# A nanobody against a bacterial heme-binding protein

The target, a bacterial heme-binding protein: MVFTLKKLAYSFCFFLLEFSIAGKVRAADPIVTVNVISEAGAKQAIEAAEQTAQKLHAPCAIAVVDRSGILVALLKMDGVRDGSPDLAIGKARTSALLQRPSAETETNVNEGRTAFVTSGFMALRGGVPLMAGKEIVGAIGIAGLNKDTDVTIANAAAAAFATTTGTQPVSR

The starting nanobody, numbered sequentially along its chain like the target: DVQLQASGGGSVQAGGSLRLSCVASQNLSDNTALGWYRQVPGSQRERVALIYESISLYAGSVEGRFTISRDNAKNSIYLQMNNLKPEDSAVYYCRAQNKDPYWGQGTQVTVSS

The predicted pose of the binder on its target:
Amino acid sequence: MVFTLKKLAYSFCFFLLEFSIAGKVRAADPIVTVNVISEAGAKQAIEAAEQTAQKLHAPCAIAVVDRSGILVALLKMDGVRDGSPDLAIGKARTSALLQRPSAETETNVNEGRTAFVTSGFMALRGGVPLMAGKEIVGAIGIAGLNKDTDVTIANAAAAAFATTTGTQPVSR
Amino acid sequence: DVQLQASGGGSVQAGGSLRLSCVASQNLSDNTALGWYRQVPGSQRERVALIYESISLYAGSVEGRFTISRDNAKNSIYLQMNNLKPEDSAVYYCRAQNKDPYWGQGTQVTVSS
């Protein structure tokens, strides 16, 4: 009992001292904290993309990568070509690492930035960032038969994903 | 700063129907994700329906029974709930998401056996 109270008192004093120091001027931290998409978030984005693709009668491959472009989850819908999974992954990777829709990268190449094709990024539309508030936490890539339908599916999935990352209000 | 006002809850017997309404204080663009969520006490809110542009998405538990729609002229979104089951009993919330999320207050739906 007495040792427990002393430990608590030291811990409390140490916490208050750290709080006082932290409240003044802070030096730059040598590390940063970033949010990354979880397995659960990737599954939710894929479900939204799959449901959209089914509604549009547009089977596709669906890839979710984290913000570093590393694959988190992949769904190959029945009826897609065997090349579609690699395309979906590449579109998602481009979107995550360049922090923009891969359609913008495609447009830049088509409008004359042709040397970009040597960069190792796939310059094909259908990749869209996944957002938590203003932060990019990953990307989704869609590859089916129609490039514009791929973008529609990606945008719907990204919109659905964004609705899962906000704080919920206190129940009333 | 969007305010959302949800209404249309009530008590019905299993197999019945209800239509929830949510009115926004200002115009909602097609790029706004609009949705309905529900919450049972002691659980987290679950999304039951979402509409974004012309695309509507549903939770598997309500697919084929619920329909989300929007009326931009009235700044409103709706949830038509058919073939209601006791497990659909919850407080229902509407949500609008552009940059920031906005929530309506809840409306209670109670489905009795």

All structures were predicted, and every effect on binding was inferred from a model's assessment of the interface rather than measured.

## CDR2 and the target's helices

The first mutant combined Y52N, I55Y and Q97L. In the starting design, which served as the reference, CDR2 residue Tyr52 lay against the target's Asn155, Ala156 and Ala159, and Ile55 against Thr52, Leu56 and Ala156. Gln97 of CDR3 grazed Ala162 and Thr163. The modelled interface deteriorated sharply, leaving no reliable pose. Asparagine may have covered the alanines poorly, or tyrosine may have crowded position 55.

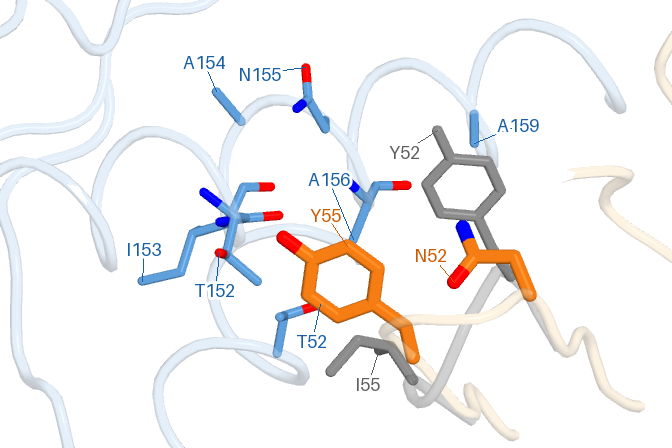
I55Y and Y52N overlaid on the reference near target Thr52, Ala156 and Ala159, with old side chains gray, new ones orange and target residues blue. Throughout, dashed lines are the polar contacts of just the one model drawn; the text goes by what most predictions agree on, which may be fewer bonds.

Next came L50Y, Y52F and R95L. The binder's Leu50 rested on Ala160 beside Tyr52, while Arg95 leaned on Thr163 and hydrogen-bonded to its backbone. This mutant ranked far worse and could not be placed with confidence. Extra bulk over Ala160 and the loss of the arginine's contacts were both possible causes.

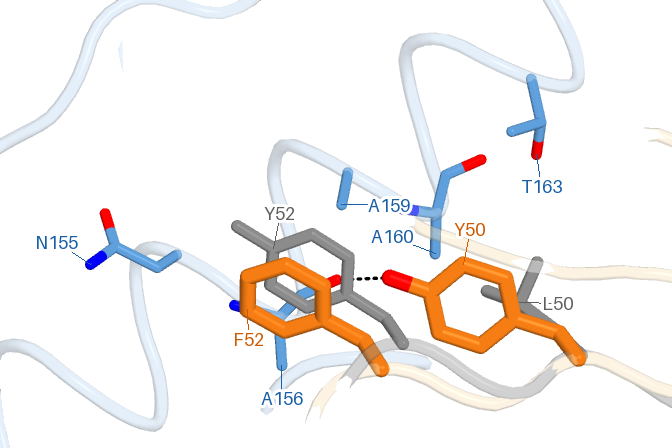
Y52F and L50Y beside target Ala156, Ala159 and Ala160.

L50M, L57F, Y58N and Q97K altered the leucine over Ala160, the lightly engaged Gln97 and two further CDR2 residues. Of these, Leu57 touched the target's Ala48 and Gln51, and Tyr58 bonded to Gln51 through its backbone. The result scored far below the reference, with no dependable binding geometry. The replacements for the leucines may have fitted the helical surface less closely.

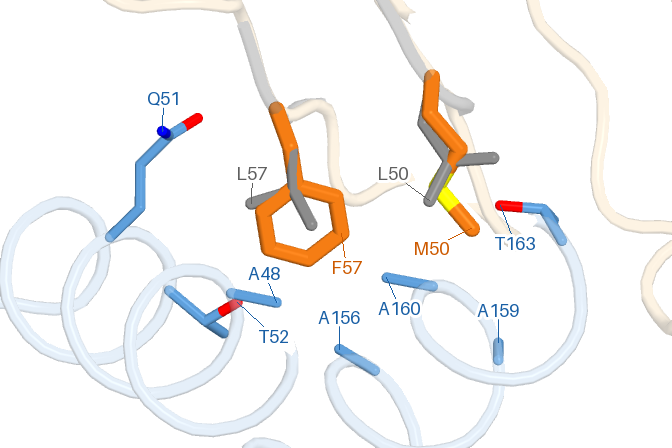
L57F and L50M overlaid on the reference near target Ala48, Gln51 and Ala160.

I55T, S56R, L57W and Y58N rewrote the stretch facing the target helix from Ala48 to Leu56, including Ser56, which only brushed Gln51 and Lys55. The modelled interface deteriorated greatly, and no pose was convincing. Threonine offered less nonpolar surface than isoleucine, tryptophan needed more room than leucine, and arginine risked repulsion from the target's Lys55.

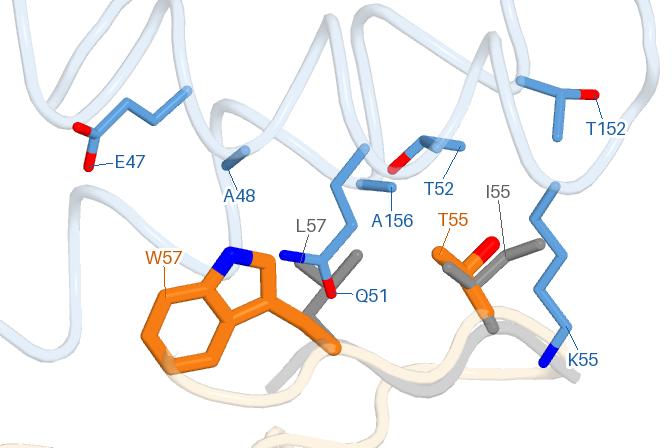
L57W and I55T overlaid on the reference near target Ala48, Gln51 and Thr52.

Y52W, I55Y and L57V replaced the side chains covering Ala159, Leu56 and Ala48, respectively, along with their neighbours. The mutant ranked much worse, without a trustworthy pose. Enlarging two residues that shared the target's Ala156 while shortening a third plausibly spoiled the match in shape.

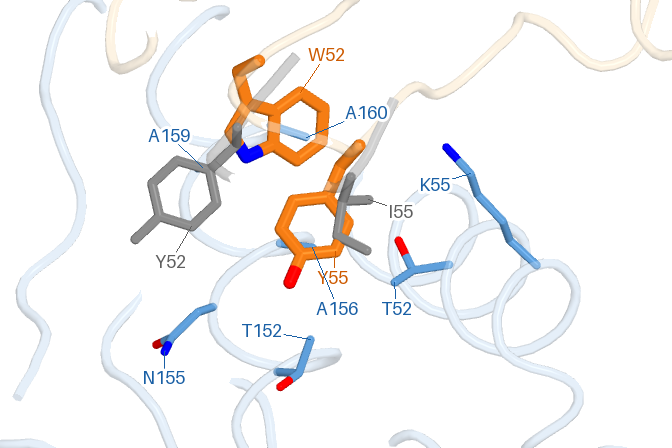
I55Y and Y52W beside target Thr52, Asn155 and Ala156.

L57I, R95N and Q97D changed the leucine on Ala48 and Gln51 and the CDR3 pair at Thr163. The score fell far below the reference, and the binder's placement became uncertain. Isoleucine branches closer to the backbone than leucine and may have packed differently, while asparagine may have been too short to reach Thr163.

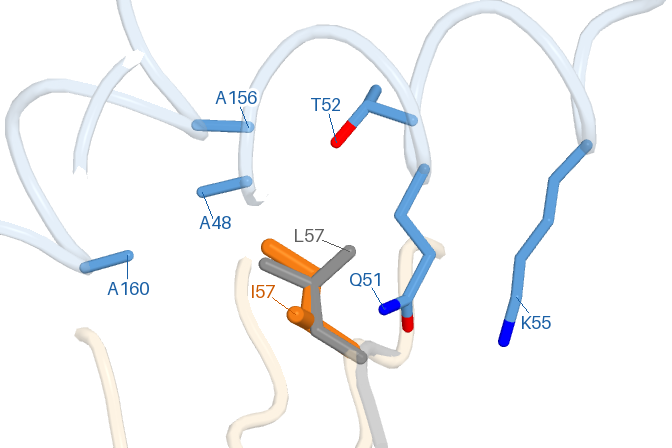
L57I beside target Ala48, Gln51 and Thr52.

In Y52L, L57P, Y58H and R95P, the changes removed the ring over Ala156 and Ala159, both residues next to Gln51, and the arginine at Thr163. This combination ranked far worse and yielded no credible pose. Proline restricts the backbone and lacks an amide hydrogen, so either proline could have distorted the binding face.

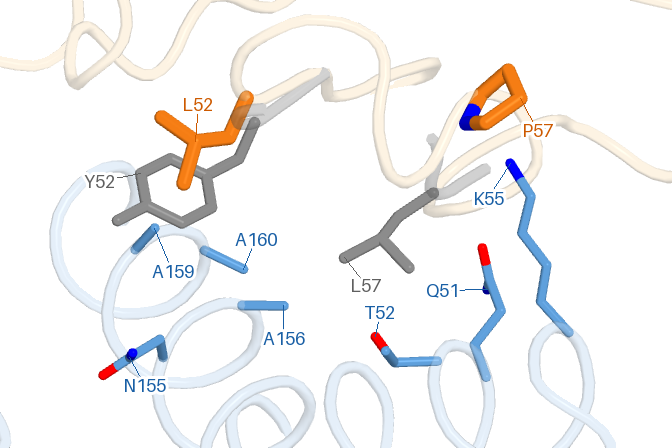
Y52L and L57P overlaid on the reference near target Gln51, Ala156 and Ala159.

S29P, Y52F and Y58F replaced a CDR1 serine with no lasting target contact and removed the hydroxyls from the tyrosines at Ala156 and Gln51. The modelled interface improved, and this mutant became the reference. Phe52 still covered Asn155, Ala156 and Ala159, Phe58 kept the backbone bond to Gln51, and Pro29 stayed clear. Both hydroxyls thus seemed dispensable, although the unchanged contacts did not explain the gain. The earlier setback involving Y52F probably arose from L50Y or R95L.

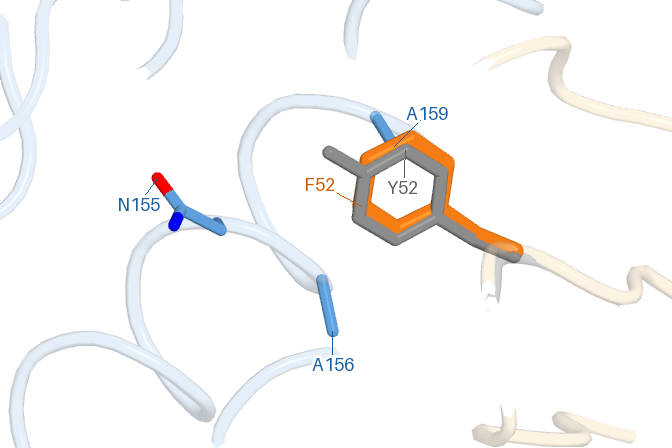
Y52F beside target Asn155, Ala156 and Ala159.

L57Y, F58P and N98P followed. Leu57 lay on Ala48 and Gln51, Phe58 bonded to Gln51, and Asn98 had no regular partner on the target. The mutant scored far below the new reference, with its pose unresolved. Proline at 58 could not donate a backbone hydrogen bond, and tyrosine may have been too large for position 57.

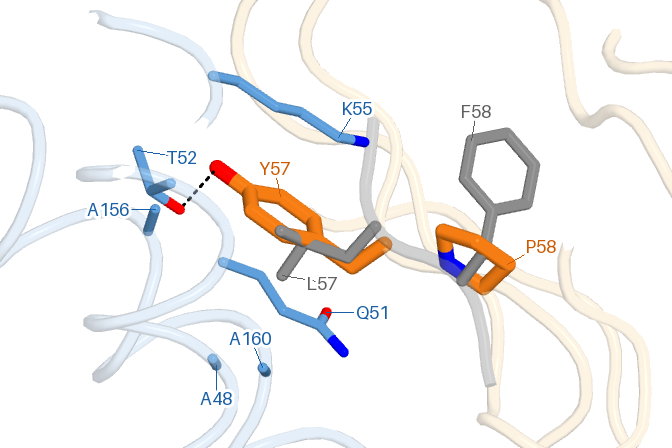
L57Y and F58P beside target Ala48, Gln51 and Lys55.

## CDR3 and the surface around Thr163

L34I in CDR1, with N98K and K99D in CDR3, changed residues that made no persistent contact with the target. The mutant ranked better, and all three changes were carried forward. The new side chains also lacked steady contacts, so any benefit was presumably indirect, perhaps through loop shape or charge distribution.

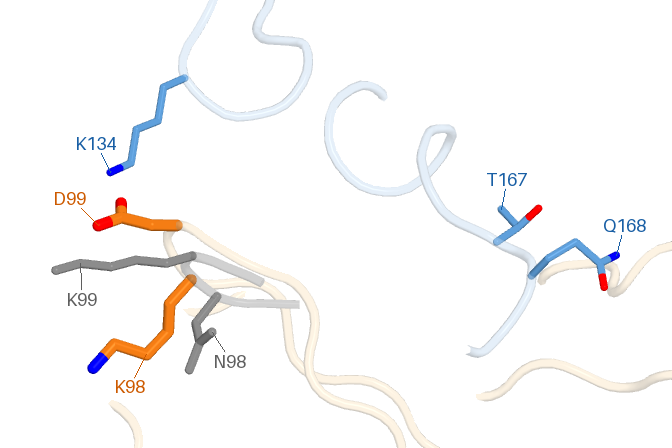
K99D and N98K with target Lys134, Thr167 and Gln168.

I55L, R95K, Q97D and D99E were chemically modest changes. Ile55 had covered Thr52, Leu56 and Ala156, Arg95 had rested on Thr163, Gln97 had skimmed it, and Asp99 had been free. The modelled interface deteriorated markedly. In a shifted pose, the binder's Leu55 only grazed Thr52 and Ala156, and framework Arg47 lost its hydrogen bonds to Ala160 and Thr163. Lys95 gained a bond to the Thr165 backbone, Asp97 met Ala159 and Ala162, and the binder's Ala33 and Tyr37 added packing. These gains apparently did not make up for the lost contacts.

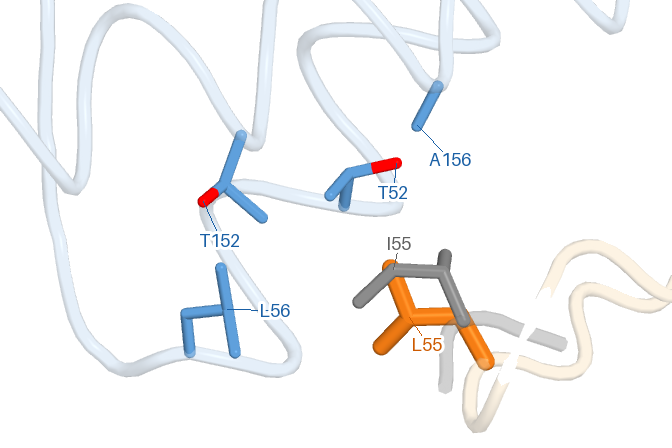
I55L beside target Thr52, Leu56 and Ala156.

P29S, F58Y, K98N and D99K restored four starting residues, at positions where only the backbone of Phe58 engaged the target, at Gln51. The mutant ranked worse. Tyr58 preserved that bond and framework Trp103 gained contact with Pro169, so the contacts offered no explanation. The four reference residues appeared useful as a group.

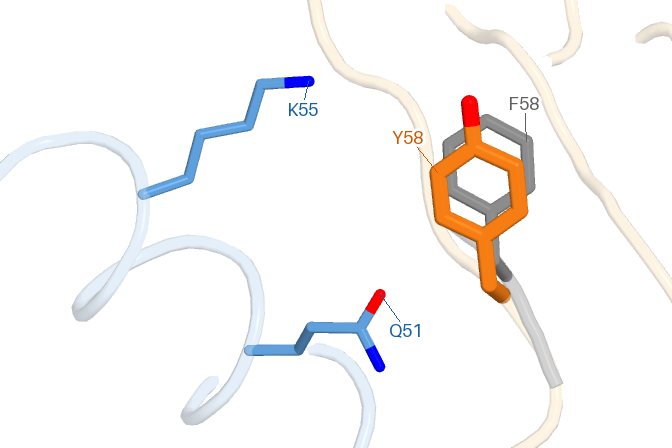
F58Y beside target Gln51 and Lys55.

S54D, S56I and R95F were tried together. Ser54 had no stable contact, Ser56 now bonded through its backbone to the target's Lys55, and Arg95 lay on Thr163. This mutant scored below the reference. The pose moved, Ile56 merely brushed Lys55, and Asp54 remained unengaged. Phe95 took over the packing on Thr163, joined by Tyr37, while Trp103 met Pro169. The lost bond or the added negative charge may have outweighed that packing.

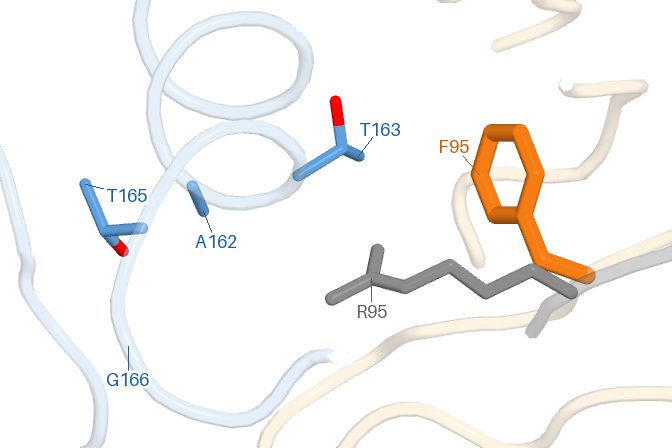
R95F beside target Ala162, Thr163 and Gly166.

F52W, S56D and F58T changed the ring over Ala156 and Ala159 and the residues whose backbones bonded to Lys55 and Gln51. The modelled interface deteriorated substantially. Yet Trp52 touched the same residues, both backbone bonds survived, Asp56 formed a salt bridge with Lys55, and Arg95 bonded to the Thr163 backbone. The contacts did not account for the decline, though an exposed salt bridge often contributes little, and tryptophan may have fitted awkwardly.

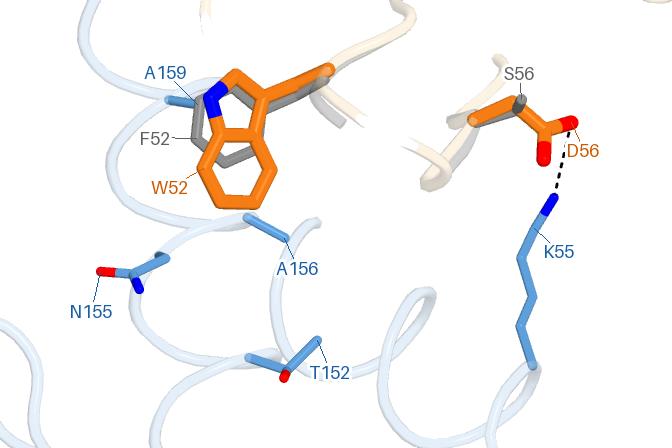
F52W and S56D beside target Lys55, Asn155, Ala156 and Ala159.

D30R and P101V, at positions without steady target contact, were combined with S56I and R95F, which again replaced the serine at Lys55 and the arginine at Thr163. The mutant scored above the reference and replaced it. Val101 settled against Thr163 and Gly166, Phe95 covered Thr163, and Gln97 closed onto Ala162 and Thr163. Leu57 reached Lys55, which Ile56 only skimmed, while Tyr37 lost its bond to the Thr163 backbone and Arg30 stayed clear. Fuller packing around the end of the target helix was a plausible reason. Since S56I and R95F had ranked worse alongside S54D, the difference lay in adding D30R and P101V, keeping Ser54, or both.

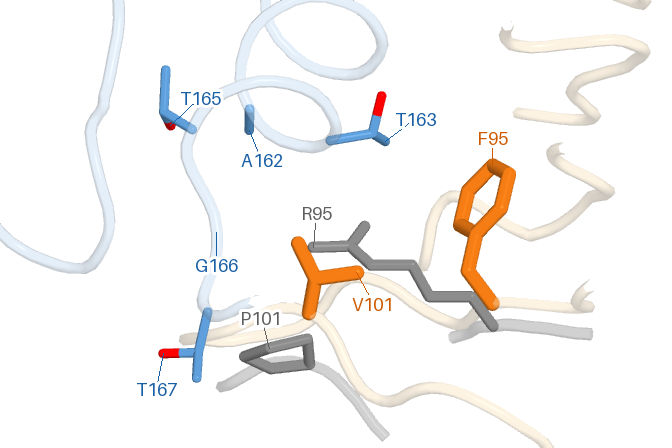
R95F and P101V beside target Thr163, Gly166 and Thr167.

## The edges of the interface

L57V, D99G and D100F acted on both ends of the contact surface. Leu57 now spanned Ala48, Gln51 and Lys55, Asp99 lay against Lys134, and Asp100 hydrogen-bonded to the backbone and side chain of Thr167. The mutant ranked far worse, and no pose could be trusted. Valine had less reach, glycine had no side chain to offer Lys134, and phenylalanine could not replace the carboxylate's bonds, so any of them might have contributed.

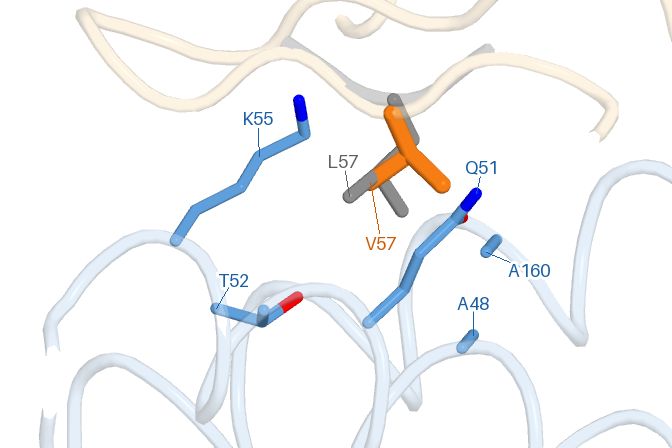
L57V overlaid on the reference near target Ala48, Gln51 and Lys55.

A33R, F52Q, I55Y and D100F replaced an alanine just touching Ala159 and Thr163, the ring over Ala156, the isoleucine among Thr52, Leu56, Thr152 and Ala156, and the aspartate bonded to Thr167. The modelled interface deteriorated severely, with no settled placement. Crowding at 33 or 55, poorer coverage at 52 and the removal of the aspartate were all possible causes.

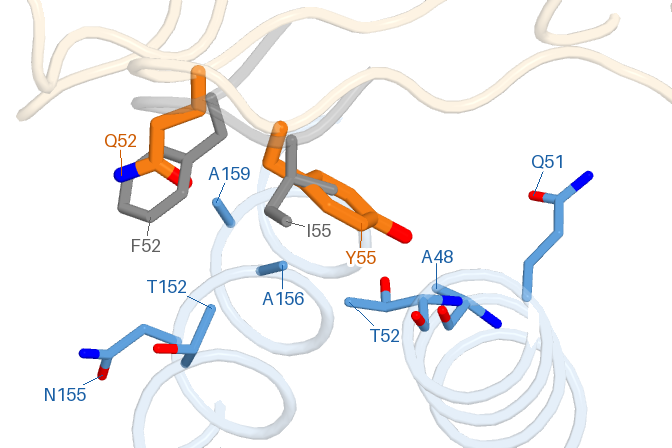
I55Y and F52Q overlaid on the reference near target Thr52, Thr152, Ala156 and Ala159.

## The whole interface

The best design carried S29P, D30R, L34I, Y52F, S56I, Y58F, R95F, N98K, K99D and P101V. It ranked far better than the start, although its predicted interface was only moderately confident.

Its sequence: DVQLQASGGGSVQAGGSLRLSCVASQNLPRNTAIGWYRQVPGSQRERVALIFESIILFAGSVEGRFTISRDNAKNSIYLQMNNLKPEDSAVYYCFAQKDDVYWGQGTQVTVSS

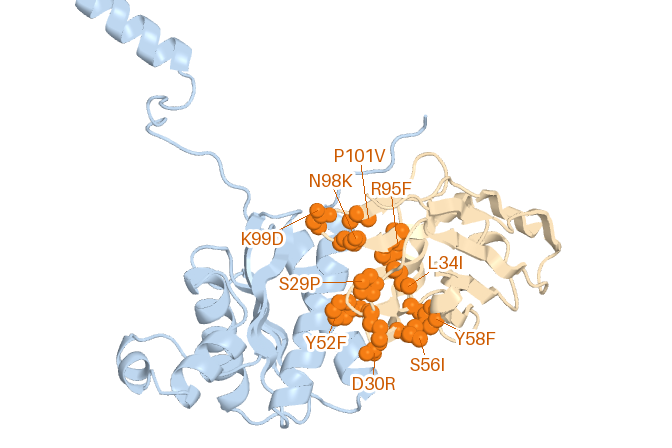
The final complex, with the target pale blue, the binder pale orange and side chains differing from the start as orange spheres.

The predictions favored close nonpolar coverage of two alanine-rich target helices. In the binder, this meant Leu50 on Ala160, Phe52 over Asn155, Ala156 and Ala159, Ile55 between the helices, and Leu57 along Ala48, Gln51 and Lys55. Around Thr163, they favored Phe95 in the company of Val101 and Gln97.

Polar groups completed the modelled interface. The binder's Asp100 bonded to Thr167, and Asp99 lay against Lys134. From the framework, Tyr37 bonded to Thr163, Arg47 to the Ala160 backbone and Arg45 to Gln168, while Glu63 paired with Lys55 and Trp103 rested on Pro169.

Every mutant that replaced Leu50, Ile55, Leu57 or Asp100 ranked far worse, as did those with anything but phenylalanine or tyrosine at 52, and those with proline at 57, 58, 95 or 98. Because changes always came in groups, these were cautions rather than individual verdicts. Overall, the predictions favored preserving the size and branching of the CDR2 core, adding packing around Thr163, and not trading fit for an extra polar contact.